# Designing an antibody Fv against an MftR C-terminal domain-containing protein

The target, from *Sinosporangium siamense*: MVGLLLVLGRDRFPPLIEALAAQPPGAPTTVLHGAFREAFAALSAKEIAAGHEREVFAATVPELLVANLRRSPDLIGEVCAIVADRAGCAEDDPRIRNAVGAVLGVVAMVWAQWARNSRLDGPAEIDKALAHLESGLSL

The starting Fv, with each chain numbered sequentially: VH: QVQLVQSGAEVKKPGSSVKVSCKASGGSFSSLWIGWVRQAPGQGLEWMGVIYPYFGTTDYPQRFQGRVTITADESTATAYMELRSLRSDDTAVYYCARISYDYPPGTGLDYWGQGTLVTVSS VL: DIQMTQSPSSLSASVGDRVTITCRASDMDPDDLNWYQHKPGEAPKLLIYSASNLQTGVPSRFSGSGSGTDFTLTINNLQPEDFATYYCQQDDNNLYSFGGGTKVEIK

A model of the two together, with the target as the first chain:
Amino acid sequence: MVGLLLVLGRDRFPPLIEALAAQPPGAPTTVLHGAFREAFAALSAKEIAAGHEREVFAATVPELLVANLRRSPDLIGEVCAIVADRAGCAEDDPRIRNAVGAVLGVVAMVWAQWARNSRLDGPAEIDKALAHLESGLSL
Amino acid sequence: QVQLVQSGAEVKKPGSSVKVSCKASGGSFSSLWIGWVRQAPGQGLEWMGVIYPYFGTTDYPQRFQGRVTITADESTATAYMELRSLRSDDTAVYYCARISYDYPPGTGLDYWGQGTLVTVSS
Amino acid sequence: DIQMTQSPSSLSASVGDRVTITCRASDMDPDDLNWYQHKPGEAPKLLIYSASNLQTGVPSRFSGSGSGTDFTLTINNLQPEDFATYYCQQDDNNLYSFGGGTKVEIK
């Protein structure tokens, strides 16, 4: 879960931060969704499989899990700073925290399902889930 | 289990184009990258490119850049390969095949269509 | 545009023989190397993925090995249905390359 954020933001999926900064104007959740879509669209099949395998492995190694948890506030803070700057808001604006938190929470839940079921198309399921979030989570 | 069913054989004239379809069933189309491979008579297998149907991402080898377009329609679970400006040496059997990443390790072509013969002649 | 070199281009063998086919490529991760069987009138069939892993439904008389630049496909106790053309293939980040093929013929 936390490892996904680190992989997507820094180590395995470096385009996410660049994609986030490059999005057209829009609501924070729409901007974040576009960034994830652009980041996934830039990946090869091999890169997606390797990222999934790494996340599954990291979940079984306690030292990696702890390290990822310790680094997650910095990544989340980096995402919030970019989203806030784009919106003309302070970095600690609760609306920014809530938007980022909602997006990352949805991504984390899908990623957990993908880690348990390798037959899922993780990137596509994340994209669908973020579209659902933007539509107001209608049932 | 995934099945890939391709469109029927075609006879084309030089300078025209061909569009071969590849319909997937029995699995998740969106979780699969669809690749295209051809074999000319007496020749080996030749890679033509790939599409990620959900995102529409494509990659083509340089020799086909500008001549090939691969597309997908997720609502019908169908991928398409269009080859333009046909020449007689484009006569070949064209295959679609799935690249699977839902089953690490590896990215082999594990399911293949039956092949589509395209004949280019005057 | 690294070419894969596959050898031999053809070989003749008898039922029961052991045959070895080699594929030389740029230094690469074994996870990127696959082997296929292709018979006339049929689609190619994946035999070995990631250099050494047997695809489901493929008989255990097929095996793959190698690392770095040199990879081999071995067929033990050759059967009548094994007379076919065999291809190695490299995955270079969605840019696949096939070897030239090895035709295994009945002696």

All structures and binding effects described here are computed, not measured.

## The heavy-chain loops

The first design carries H:p.Ser31Asn in CDR-H1, and its predicted effect on binding is favorable. (H: and L: mark the binder's heavy and light chains; unprefixed residues are the target's.) H:Ser31 rests against Asp121, whereas asparagine lies against Arg119 and hydrogen-bonds to the backbone of Ser118. The longer amide probably reaches loop backbone that serine cannot. This design becomes the reference, the best so far, on which further edits are made.

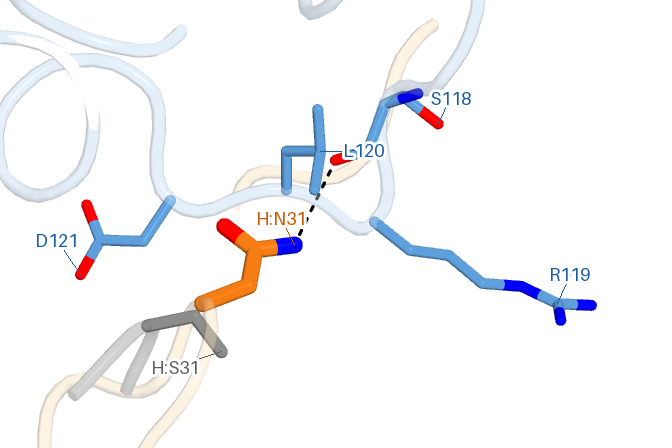
H:p.Ser31Asn beside Ser118, Arg119, Leu120 and Asp121, with the old side chain gray, the new one orange and target residues blue. Each close-up shows one of several predicted models, with close polar atoms joined by dashes; the text counts only contacts that most of the models share.

By the model's reckoning, H:p.Ser30Val/p.Pro53Ile, in CDR-H1 and CDR-H2, gives a much weaker binder than the reference. H:Ser30 only grazes Arg119 and Asp121, and H:Pro53 has no lasting target contact, yet the variant cannot be placed reliably. These branched side chains may distort the loops, though neither edit can be blamed individually.

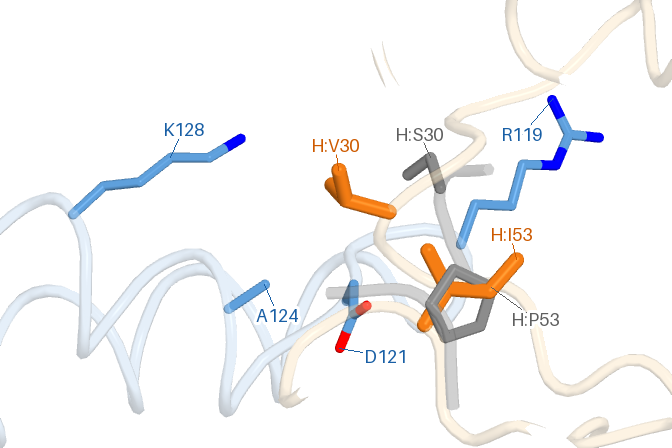
H:p.Ser30Val/p.Pro53Ile laid onto the reference pose, near Arg119, Asp121, Ala124 and Lys128.

What H:p.Tyr52Met in CDR-H2 produces is far weaker predicted binding. The tyrosine touches Ile48 and Asp121 and hydrogen-bonds to the latter; with methionine, no dependable complex emerges. A flexible, nonpolar chain may be a poor neighbor for that carboxylate.

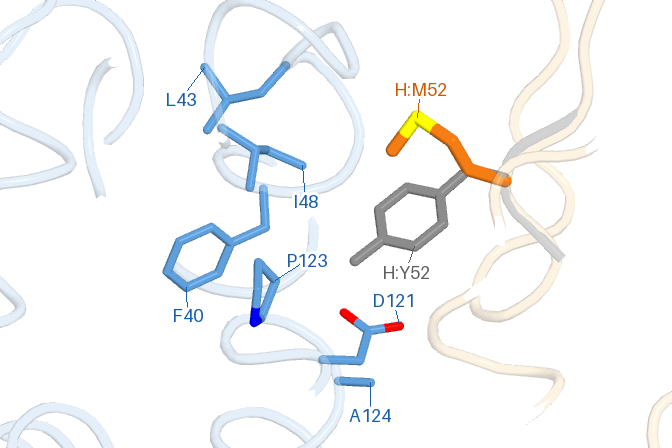
H:p.Tyr52Met laid onto the reference pose, near Ile48, Asp121 and Pro123.

For H:p.Tyr52Asn/p.Tyr103Asn, in CDR-H2 and CDR-H3, the computed effect is strongly favorable. H:Tyr52 gives up Ile48 and Asp121, H:Tyr103 gives up Glu53, and neither asparagine holds a steady contact. However, H:Asn31 gains hydrogen bonds to the backbone of Arg119 and Leu120. Removing bulk may let CDR-H1 settle against this loop, although the two edits' shares cannot be separated. The tyrosine at H:52 is evidently dispensable in this combination, so its lost contacts may not be the whole explanation for the methionine result. Both edits enter the reference.

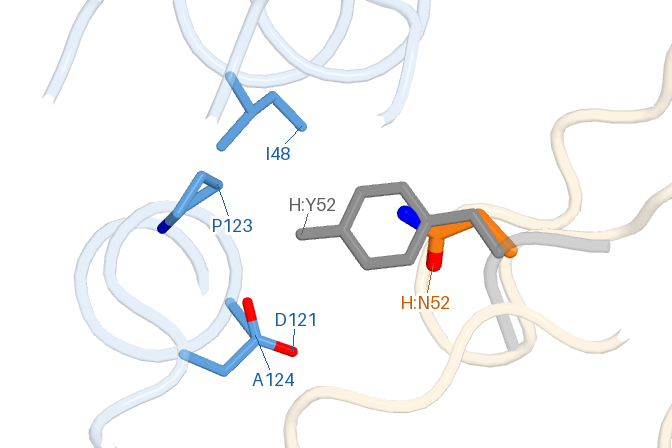
H:p.Tyr52Asn near Ile48, Asp121, Pro123 and Ala124.

The H:p.Phe55Lys variant, altered in CDR-H2, is modelled as a much weaker binder. The phenylalanine lies against Arg37, Phe40, Ala41, Pro123, Ala124 and Asp127, bridging two helical stretches. With lysine, the binding mode becomes uncertain. This largely nonpolar patch probably suits a flat ring better than a charged chain.

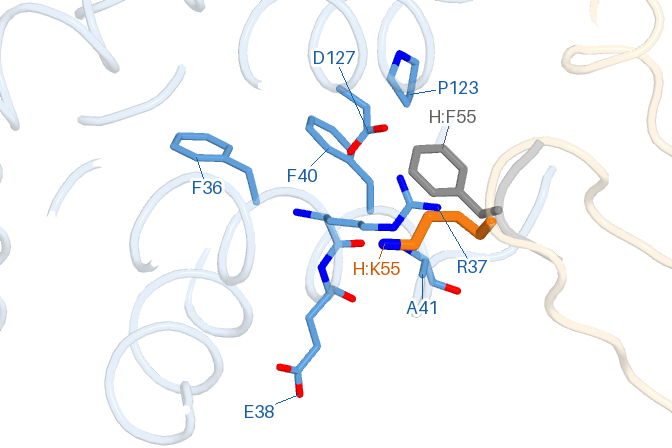
H:p.Phe55Lys laid onto the reference pose, among Arg37, Phe40, Ala41, Pro123 and Asp127.

## The light chain at Ser44 and Ala45

In CDR-L3, L:p.Asn94His produces weaker predicted binding. Like asparagine, histidine touches Ser44 and hydrogen-bonds to the backbone of Ala45, and the backbone of H:Asn31 even gains a bond to Asp121. The contacts do not explain the decline, and the reference keeps its asparagine.

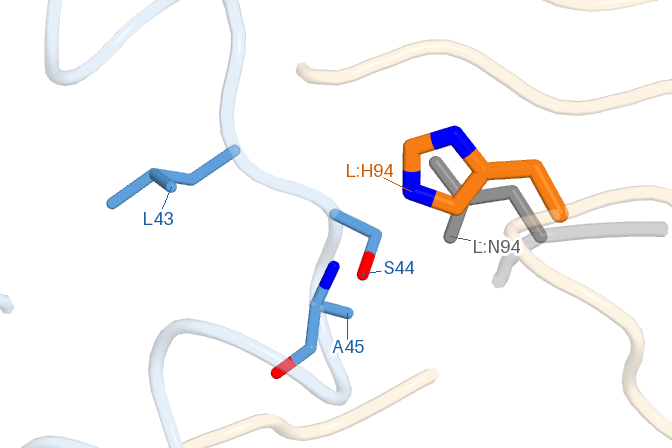
L:p.Asn94His beside Leu43, Ser44 and Ala45.

The expected effect of L:p.Asn93Gln/p.Asn94Gln, in the same loop, is strongly unfavorable. Position L:93 loses its hydrogen bond to Ser44, while L:94 still touches Ser44 but loses its bond to the Ala45 backbone. Glutamine retains the amide and adds a methylene, which suggests that reach matters as much as chemistry for this pair.

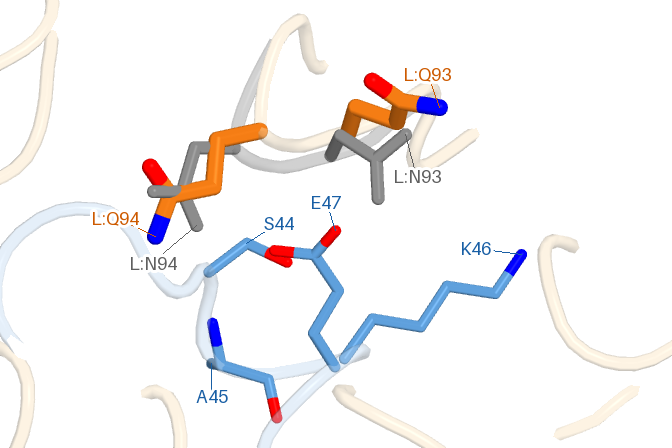
L:p.Asn93Gln/p.Asn94Gln beside Ser44, Ala45, Lys46 and Glu47.

## The Arg119 loop and the following helix

According to the model, H:p.Asn31Tyr makes a weaker binder than the reference. Asparagine touches Asp121 and bonds to the backbone of Arg119 and Leu120; tyrosine merely leans on Leu120 and Asp121. Elsewhere, H:Thr107 gains contact with Ala45 and H:Tyr101 loses Ile48. Ring packing appears to be a poor exchange for hydrogen bonds to this loop.

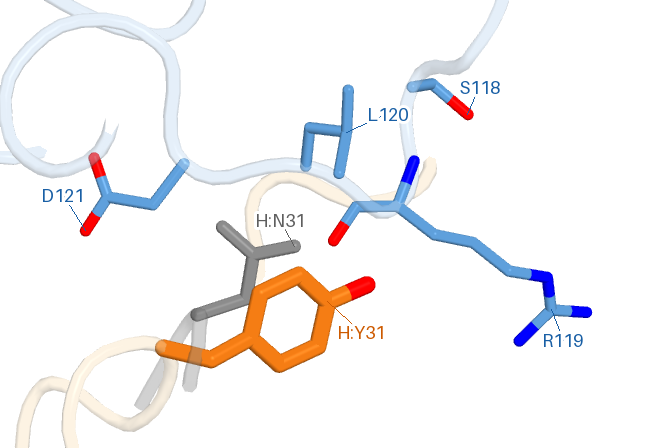
H:p.Asn31Tyr beside Ser118, Arg119, Leu120 and Asp121.

H:p.Tyr54Arg, in CDR-H2, yields far weaker computed binding. Tyrosine lies along Ala124, Asp127 and Lys128 and hydrogen-bonds to Asp127. Arginine keeps these neighbors, forms a salt bridge with Asp127 and bonds to Arg37 through its own backbone, but it also brings positive charge close to Lys128. Meanwhile, H:Asn31 loses its bonds to Arg119 and Leu120, and H:Tyr101 loses Ala49. Repulsion and these disturbances probably outweigh the salt bridge.

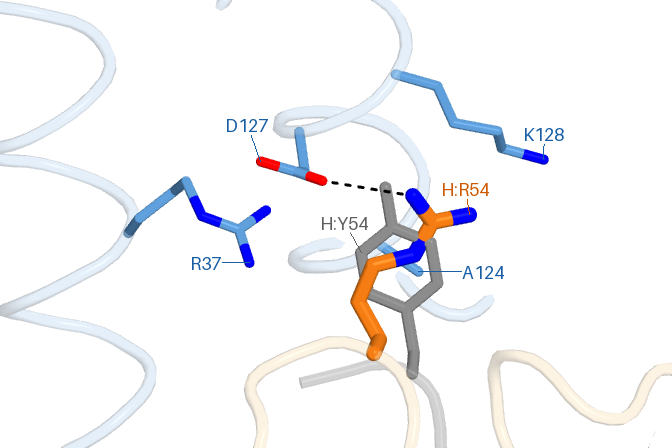
H:p.Tyr54Arg near Arg37, Ala124, Asp127 and Lys128.

The predicted effect of H:p.Tyr54Pro is strongly unfavorable. Proline touches only Ala124, giving up Lys128 and the bond to Asp127. H:Asn31 again loses both loop bonds, and new contacts from H:Tyr101 to Asp121 and H:Thr107 to Ala45 do not compensate. Together, the two substitutions suggest that H:Tyr54 both grips the helix and helps position CDR-H1.

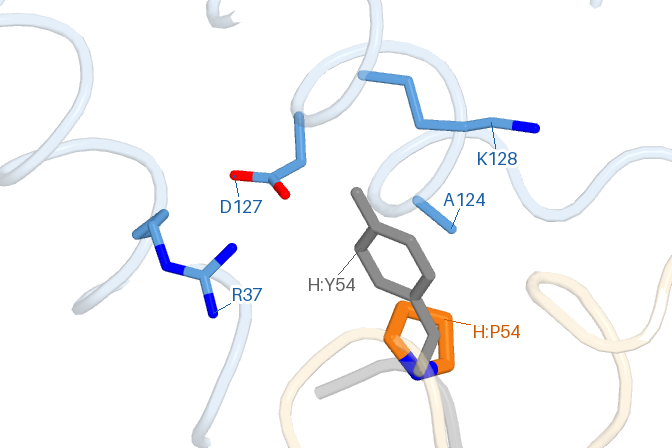
H:p.Tyr54Pro near Arg37, Ala124, Asp127 and Lys128.

By the model's reckoning, H:p.Asn31Gly/p.Tyr101Lys, in CDR-H1 and CDR-H3, gives about as good a binder as the reference. Glycine loses the bonds to Arg119 and Leu120 but bonds to Asp121 through its backbone. H:Tyr101 packs against Ala45, Ile48 and Ala49 and bonds to Asp121, whereas lysine bonds to the Arg119 backbone.

The surroundings shift as well. H:Asp102 forms a salt bridge with Arg119, H:Ile99 meets Ala45 and H:Pro105 meets Ala49, while L:Asp32 loses packing against Lys46 and L:Asn94 loses its Ala45 bond. Gains and losses seem to cancel, and the reference stands.

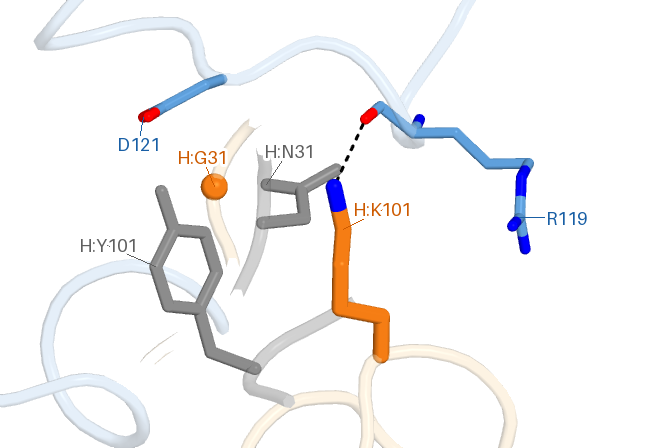
H:p.Asn31Gly/p.Tyr101Lys near Arg119 and Asp121, with the old binder laid onto the new pose.

## The surface from Arg37 to Ile48

What H:p.Phe55Val/L:p.Asp32Gly produces is far weaker predicted binding, and no trustworthy arrangement of the complex. Valine is probably too short to cover the phenylalanine's patch, and glycine in CDR-L1 cannot reproduce the aspartate's packing and salt bridge with Lys46. Either loss could contribute.

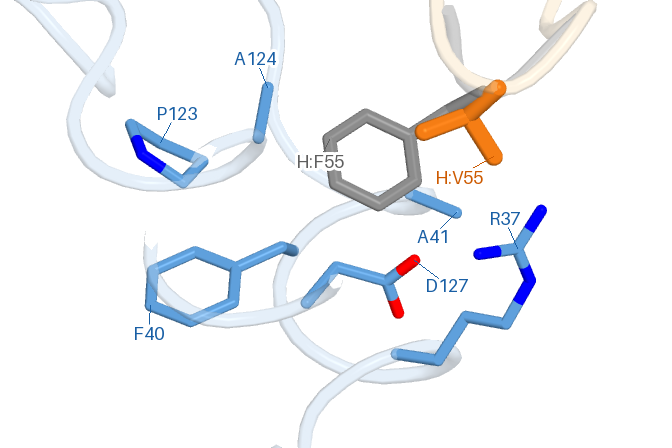
H:p.Phe55Val laid onto the reference pose, near Arg37, Phe40, Ala41, Pro123 and Asp127.

For H:p.Trp33Phe in CDR-H1, the computed effect is favorable. In the reference, tryptophan touches Ser44 and Ala45; phenylalanine keeps both and adds Ile48. H:Thr57 gains packing against Ala41, H:Tyr101 gains it against Asp121, and the H:Asn31 backbone bonds to Asp121. In exchange, H:Asn31 loses its Leu120 bond and H:Phe55 loses Ala124. The smaller ring may allow a closer fit, and this design becomes the reference.

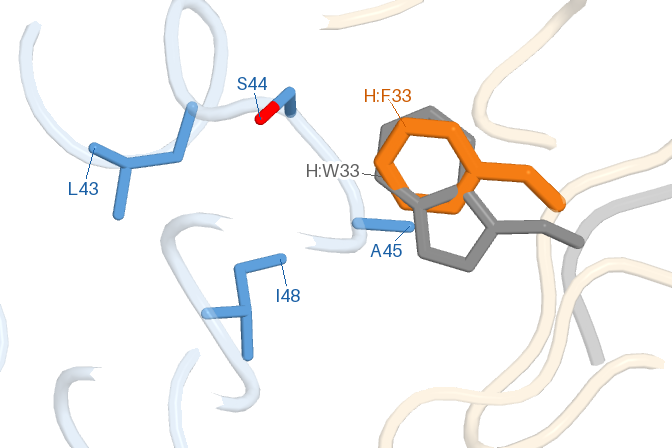
H:p.Trp33Phe beside Leu43, Ser44, Ala45 and Ile48.

The H:p.Phe55Asp/L:p.Asp91Tyr variant is expected to bind much more weakly than the reference. Its position on the target is unresolved. Aspartate replaces the ring with a negative charge near Phe40 and Asp127, while tyrosine in CDR-L3 replaces an acid that touches Lys46. Both changes are plausibly harmful, but their effects are not separated.

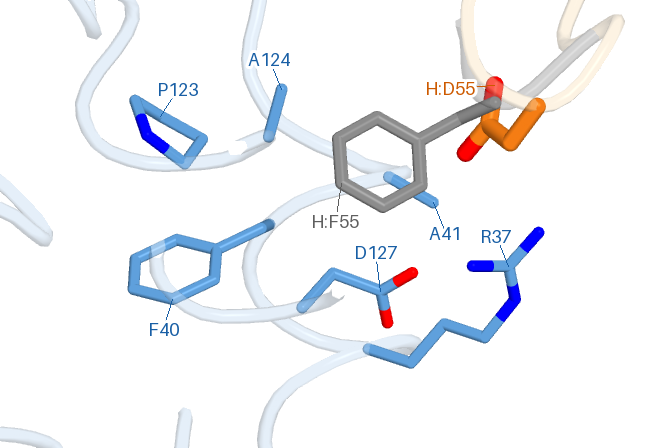
H:p.Phe55Asp laid onto the reference pose, near Arg37, Phe40, Ala41, Pro123 and Asp127.

## What the target asks of a binder

The best design overall carries H:p.Ser31Asn/p.Trp33Phe/p.Tyr52Asn/p.Tyr103Asn and an unchanged light chain. It has a confidently modelled interface and is predicted to bind far better than the start.

Its sequence: VH: QVQLVQSGAEVKKPGSSVKVSCKASGGSFSNLFIGWVRQAPGQGLEWMGVINPYFGTTDYPQRFQGRVTITADESTATAYMELRSLRSDDTAVYYCARISYDNPPGTGLDYWGQGTLVTVSS VL: DIQMTQSPSSLSASVGDRVTITCRASDMDPDDLNWYQHKPGEAPKLLIYSASNLQTGVPSRFSGSGSGTDFTLTINNLQPEDFATYYCQQDDNNLYSFGGGTKVEIK

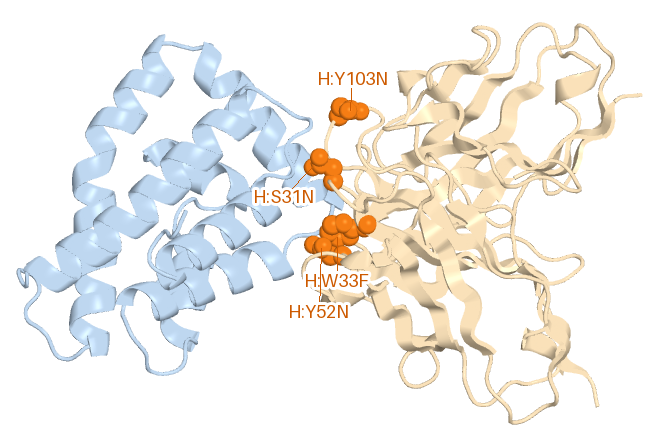
The final complex, with the target pale blue, the binder pale orange and side chains that differ from the start shown as orange spheres.

The predictions favor aromatic side chains on the target's helical surfaces: H:Phe55 against Phe40, Ala41 and Pro123, H:Tyr54 along Ala124, Asp127 and Lys128, and the compact H:Phe33 against Ala45 and Ile48. H:Tyr101 also covers Ala45, Ile48 and Ala49, although a rearranged interface can do without it.

At the loops, they favor short polar groups: H:Asn31 for the backbone around Arg119, and L:Asn93 and L:Asn94 beside Ser44. Asparagines at H:52 and H:103 are favored as a pair, despite making no steady contact. H:Thr57 bonds to the Ala41 backbone, and the acids L:Asp32 and L:Asp91 meet Lys46, though none of these three is tested alone.

The predictions argue against charged or small residues at H:55, arginine or proline at H:54, methionine at H:52, tyrosine at H:31, larger side chains in the CDR-L3 asparagine pair, and valine at H:30 combined with isoleucine at H:53.